# Substitutions in a nanobody modelled against a bacterial transcriptional regulator

The target is a bacterial transcriptional regulator: MELDDLRGHAESAAALLKSLANADRLLLLCQLMAGEKSVSELEALTGVRQPTLSQQLGVLRGEGLVATRRDGKWIYYSIASAEALAMLSALYALYCAPGKDEGGR

The starting nanobody, numbered sequentially rather than by an antibody scheme, is: QLQLVESGGGLVQAGGSLRLSCTASGSTGAMGWFRQGPGKEREFVAVIFVKSGIAYYVDSVKGRFTISRDNAKNTLYLQMNSLKSEDTAVYYCAAAESGGSDLAYWGKGTRVTVSS

Predicted starting complex, target first:
């Protein structure tokens, strides 16, 4: 792998990590793993209130991590990034997995 | 335009198995399966990265479902074992173009019905 290619990959990975480095954004993304949701559903499920909710969804959309679709009056958000799905899956396994054993760590 | 065609859906009894297929018309970077059950939102099931072969799953299907790919045929598979009634859904194939990560391309779906 050429150094310029490795640098490009590192920059892309760093951008993803920066986008995920916020508790509100992680909560929103975790809810979206269970299916697309409207803004009101996300507010109800996460407790993230306006205007913060719209600001964080804007960040996620601008970074390409979520996409929107319109169904009549409703706008639904869904995860659009394969890398985000992979990272969220790993984070869930590390922090939230429903294992009954604590592992002693 | 990348096109995705799913197949392999059908009626199966609980505890049974079914294999879904999705053929892509061109090169992909990542491919995945999503599903939408009756009265539910479309949810993530599994994703595989084409180059590495590394796969990720939603927790509810781990140990029962296996995502895999035949690179020569540009075909994605979902092997579904130990099926439950809650797995009843329309299953959608999604993909990112080669070099991309945005799951922008979607098939029309294939229906899976799990009877008790």
């Amino acid at each position: 792998m050429e150094l310029d290619d490795l640098r490009g990959h590192a920059e892309s990975a760093a951008a993803l990590l920066k986008s995920l480095a916020n508790a509100d954004r992680l909560l929103l993304l975790c809810q979206l793993m269970a299916g697309e949701k409207s803004v009101s559903e996300l507010e109800a499920l996460t407790g993230v209130r306006q205007p913060t909710l719209s600001q964080q969804l804007g960040v996620l959309r601008g970074e390409g991590l979520v996409a929107t679709r319109r169904d009549g009056k409703w706008i639904y958000y869904s995860i659009a990034s394969a890398e985000a799905l992979a990272m969220l899956s790993a984070l869930y396994a590390l922090y939230c997995a429903p294992g009954k054993d604590e592992g002693g760590r | 335009q990348l096109q995705l065609v799913e197949s392999g859906g059908g009626l199966v009894q609980a505890g049974g198995s079914l294999r879904l297929s999705c053929t892509a018309s061109g090169s992909t970077g990542a491919m995945g399966w999503f599903r939408q059950g009756p009265g539910k939102e479309r949810e993530f099931v599994a994703v595989i990265f084409v180059k590495s072969g590394i796969a990720y799953y939603v927790d509810s299907v781990k140990g029962r479902f296996t995502i895999s790919r035949d690179n020569a045929k540009n075909t994605l598979y979902l092997q579904m074992n130990s099926l439950k009634s809650e797995d009843t859904a329309v299953y959608y194939c999604a993909a990112a173009e080669s070099g991309g990560s945005d799951l922008a391309y979607w098939g029309k779906g294939t229906r899976v019905t799990v009877s008790s």

All structures and binding effects are computed rather than measured, and may be mistaken.

## Contacts around target residues A80 to S89

The first mutant carries F49Y, which adds a hydroxyl to a binder ring that rests against target A82, E83 and A86. It is a poorer predicted binder than the starting design, which remains the reference until a mutant surpasses it. No reliable bound structure emerges, although a site lined by two alanines plausibly prefers a wholly nonpolar ring.

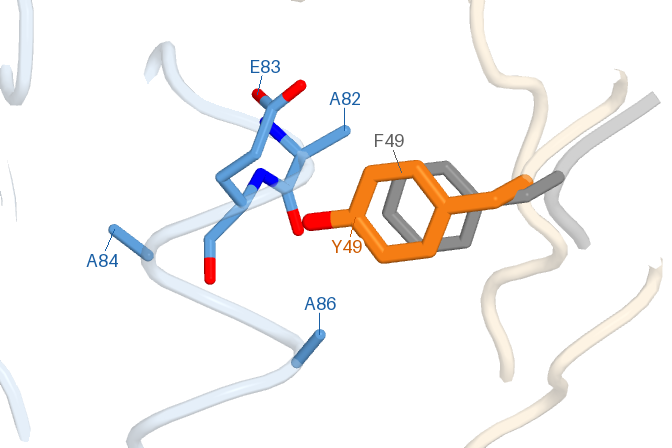
F49Y is shown with the old side chain in gray, the new one in orange and target A82, E83, A84 and A86 in blue. Dashes in these pictures mark polar contacts in a single prediction; the discussion ignores those that don't recur across predictions.

F49D replaces the same ring with a short acidic side chain and is predicted to be damaging. The mutant cannot be placed confidently on the target. Aspartate probably gives up nonpolar contact while bringing a negative charge near target E83.

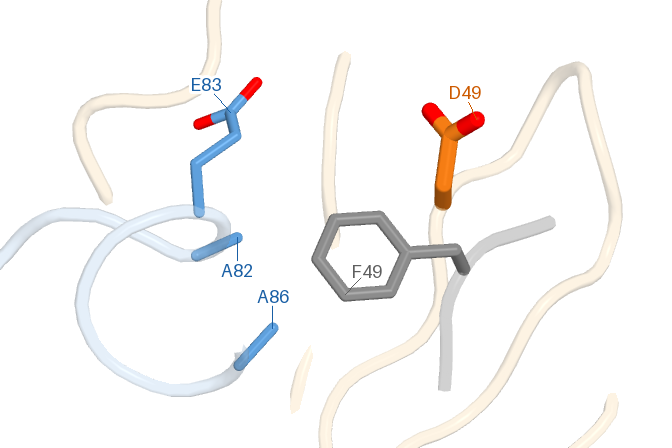
F49D is shown beside target A82, E83 and A86.

L103K alters a binder leucine that lies against target A82 and forms a backbone hydrogen bond with target A80. The result is a predicted loss. The new contacts are uncertain, but a charged lysine may be costly to shield from water here.

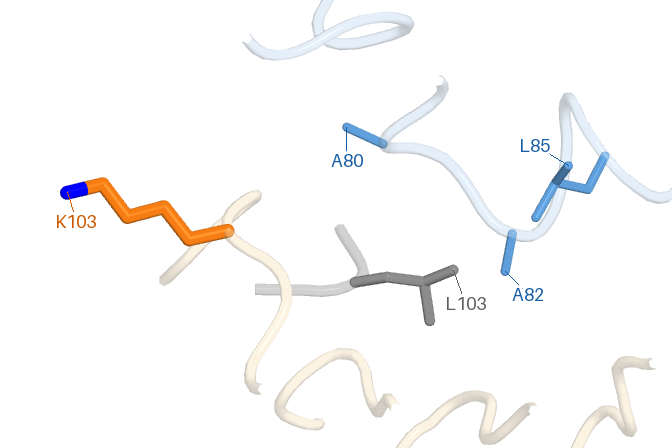
L103K is overlaid on the reference pose, near target A80, A82 and L85.

F49L and Y56W together change the ring on target A82, E83 and A86 and the tyrosine on target A86 and S89. The pair is predicted to be deleterious, and no dependable pose results. Shrinking one side chain while enlarging the other may spoil the fit along this helix, but their effects cannot be separated.

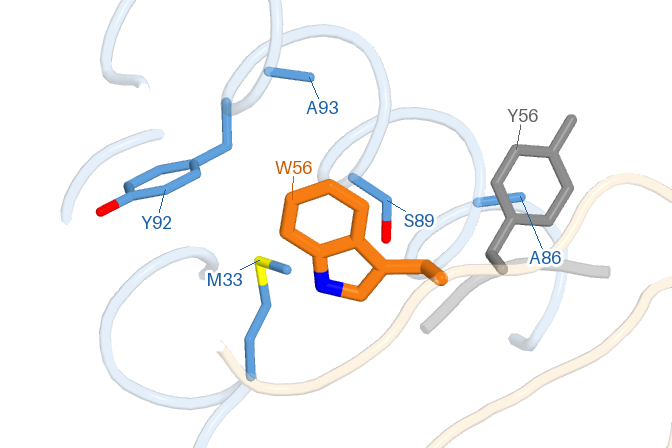
Y56W is shown with target M33, A86, S89, Y92 and A93.

S101A removes the hydroxyl from a binder serine that hydrogen bonds to target E83 and, backbone to backbone, to target A82. This mutant is a poorer predicted binder. Its placement is unresolved, though losing the bond to E83 is a plausible cause.

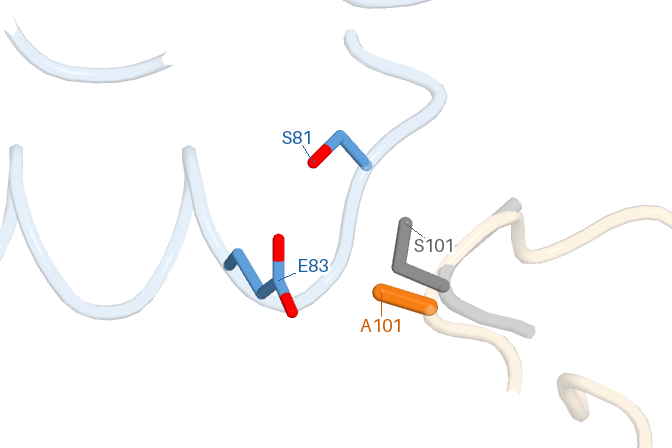
S101A is shown near target S81 and E83.

F49K puts a flexible, positive side chain in place of the ring covering target A82, E83 and A86. It is predicted to be damaging, with no well-defined complex. Any attraction to E83 seems insufficient to replace the ring's packing.

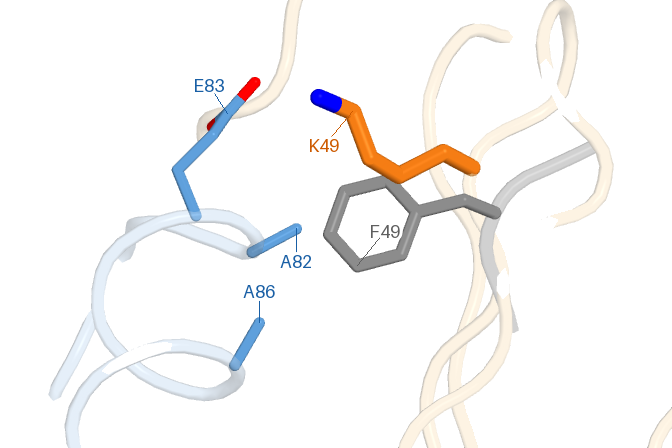
F49K is shown beside target A82, E83 and A86.

## The target loop at G64 and the neighbouring helix

G29Y and D102Q are introduced together into the starting design, where binder G29 has no consistent partner and binder D102 only grazes target A80. The modelled interface improves greatly, and this mutant becomes the reference. Y29 lies against target E83 and hydrogen bonds to it, while Q102 touches target G64 and bonds to its backbone. The tyrosine adds contact surface and the longer, neutral glutamine may suit a region flanked by acidic residues, but neither can be credited separately here.

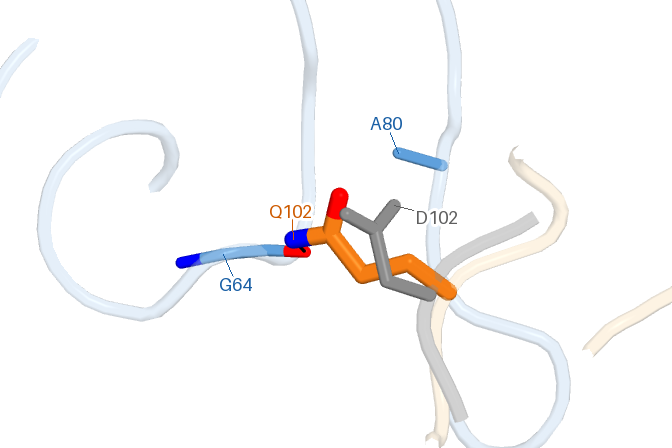
D102Q is shown with target G64 and A80.

L103V shortens the binder leucine that touches target A82 and bonds to the backbone of target A80. A large predicted loss follows, and the binding mode becomes uncertain. Since both valine and lysine fall short, the position appears to need leucine's reach and shape as well as its nonpolar character.

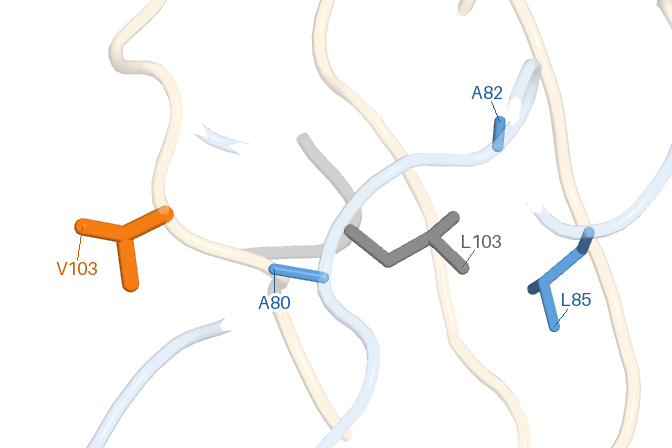
L103V is overlaid on the reference pose, near target A80, A82 and L85.

F49Y is now made in the new reference, where the phenylalanine still covers target A82, E83 and A86. The modelled interface deteriorates sharply. Y49 touches A82 and A86 and hydrogen bonds to their backbones, but leaves E83. Binder Y29 and V47 gain contact with target A82 and L85 respectively, while binder Q102 stops packing against target G64. Accommodating the hydroxyl may shift the binder, at a cost that the new bonds do not repay.

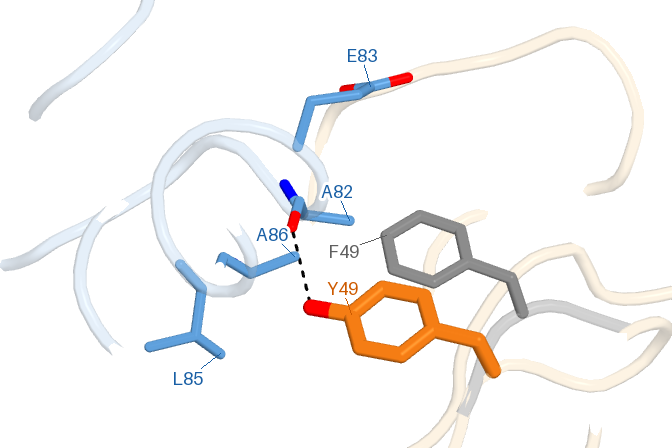
F49Y is shown with target A82, E83, L85 and A86.

S101R exchanges the serine bonded to target A82 and E83 for a long, basic residue. It is predicted to be advantageous and is carried into the reference. R101 gives up both bonds and forms one with the backbone of target E63, while binder Q102 moves its packing from target G64 to A80. A longer polar side chain may let this binder loop settle differently.

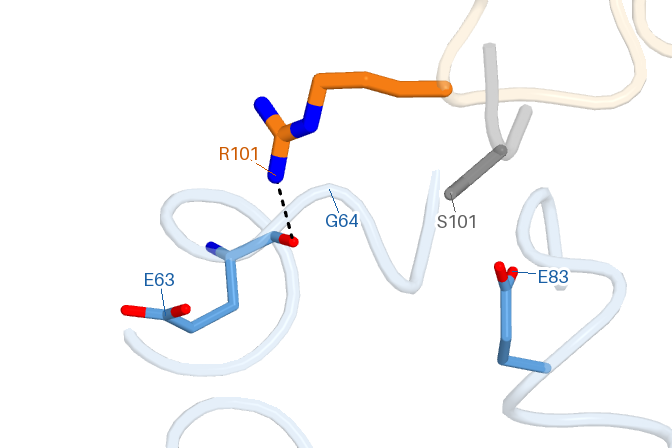
S101R is shown with target E63, G64 and E83.

V47Y enlarges a binder valine that only brushes target A82 and L85, while F49L in the same mutant replaces the ring on target A82, E83 and A86. This is a far poorer predicted binder, without a trustworthy pose. Crowding at position 47, reduced packing at 49, or both could be responsible.

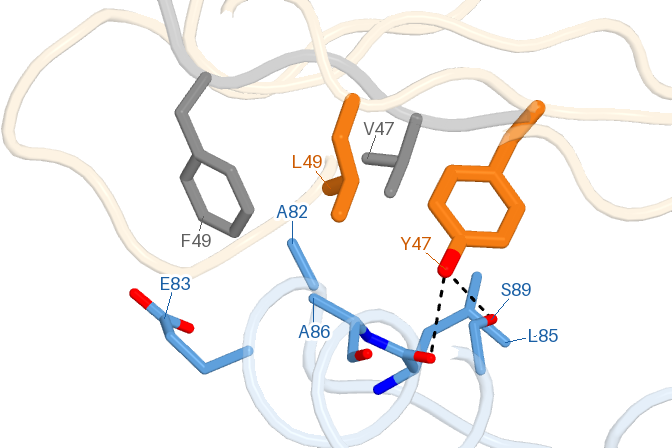
V47Y and F49L are shown along target A82, E83, L85, A86 and S89.

F49N sets a small amide in place of that same ring. The substitution is predicted to be strongly deleterious. Its contacts cannot be assigned, but the result fits a preference for a broad nonpolar surface over target A82 and A86.

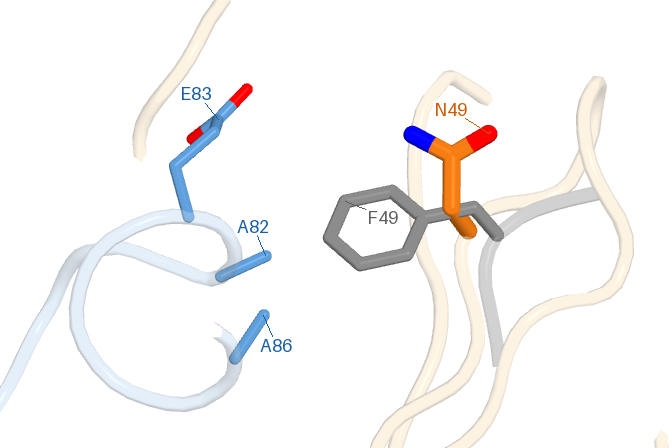
F49N is shown beside target A82, E83 and A86.

R101E reverses the charge of the binder residue bonded to the backbone of target E63. It is predicted to be neutral, and the reference keeps arginine. E101 loses the bond and only skims target A80, so neither that bond nor positive charge seems to explain arginine's advantage. Length and polarity, which both residues share, may matter more.

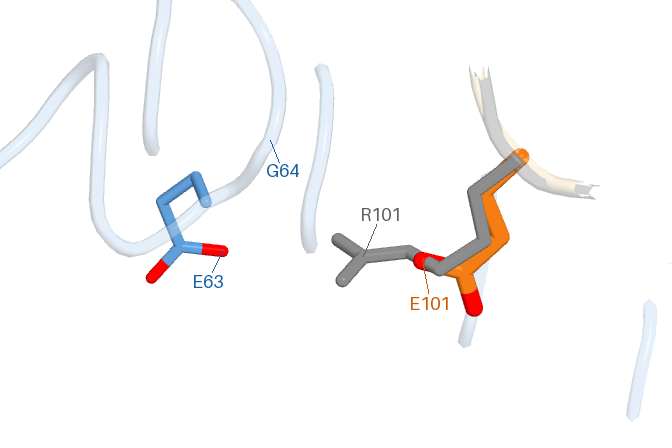
R101E is shown near target E63 and G64.

Q102G removes the binder side chain that bonds to the backbone of target G64 and rests on target A80. The predicted loss is large. Glycine retains only a glancing contact with A80, suggesting that glutamine anchors the loop, although added flexibility could also contribute.

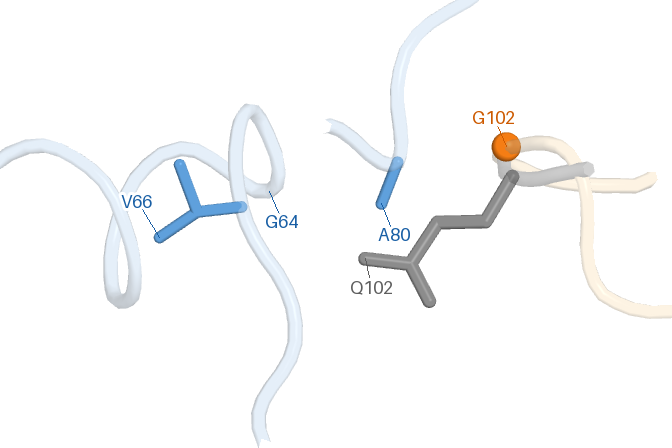
Q102G is shown with target G64, V66 and A80.

## The binder loop at the rim of the interface

S98T adds a methyl group to a binder residue with no persistent target contact. It is predicted to be beneficial and joins the reference. T98 has no regular partner on the target either, so the contacts do not explain the gain.

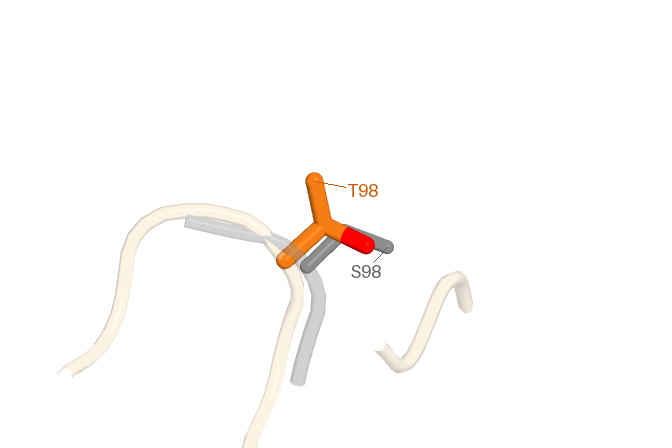
S98T is shown with no target residue close enough to draw.

G99P stiffens the adjacent binder position, which also lacks a stable target contact. The modelled interface deteriorates, and glycine is retained. P99 just reaches target E83, and new hydrogen bonds link the backbone of binder G100 to target E83 and binder Q102 to the backbone of target V66. However, the backbone bond between binder F44 and target M33 disappears. Proline may reshape the loop at the expense of the fit elsewhere.

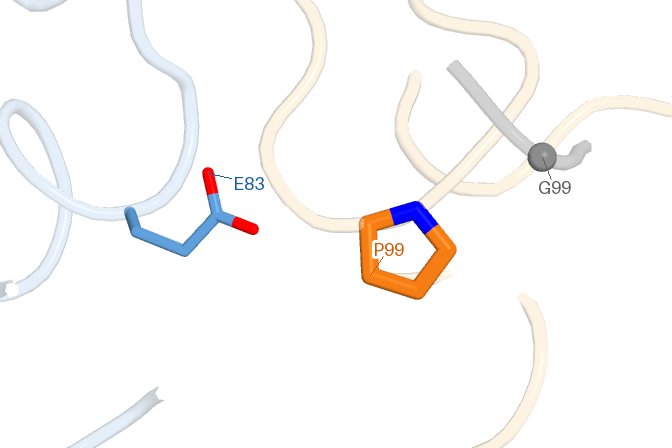
G99P is shown near target E83, with the reference binder overlaid on the mutant's pose.

## The interface as a whole

The best design carries G29Y, S98T, S101R and D102Q. It is a far better predicted binder than the start, although its interface is modelled with only moderate confidence.

Its sequence is: QLQLVESGGGLVQAGGSLRLSCTASGSTYAMGWFRQGPGKEREFVAVIFVKSGIAYYVDSVKGRFTISRDNAKNTLYLQMNSLKSEDTAVYYCAAAETGGRQLAYWGKGTRVTVSS

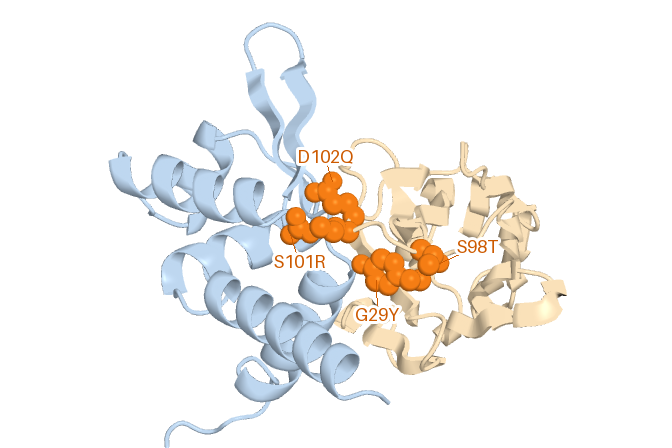
The whole complex is shown with the target in pale blue, the binder in pale orange and the substituted side chains as orange spheres.

The predictions favor closely fitting nonpolar side chains around target A82 and A86, namely phenylalanine at binder position 49 and leucine at 103, whose backbone pairs with target A80. Beside this core they favor a glutamine at 102 that reaches the backbone of target G64, accompanied by a tyrosine at 29 on target E83, though the tyrosine is never tested alone. Binder F44 on target M33 and L85, binder Y56 on target A86 and S89, and binder D59 on target Y92 extend the interface, but their individual preferences remain open.

In the binder loop, the predictions favor threonine over serine at 98 and a long polar residue of either charge at 101. They argue against polar or charged replacements at 49, even tyrosine, and against leucine there combined with V47Y or Y56W. They likewise disfavor valine or lysine at 103, glycine at 102, alanine at 101 and proline at 99.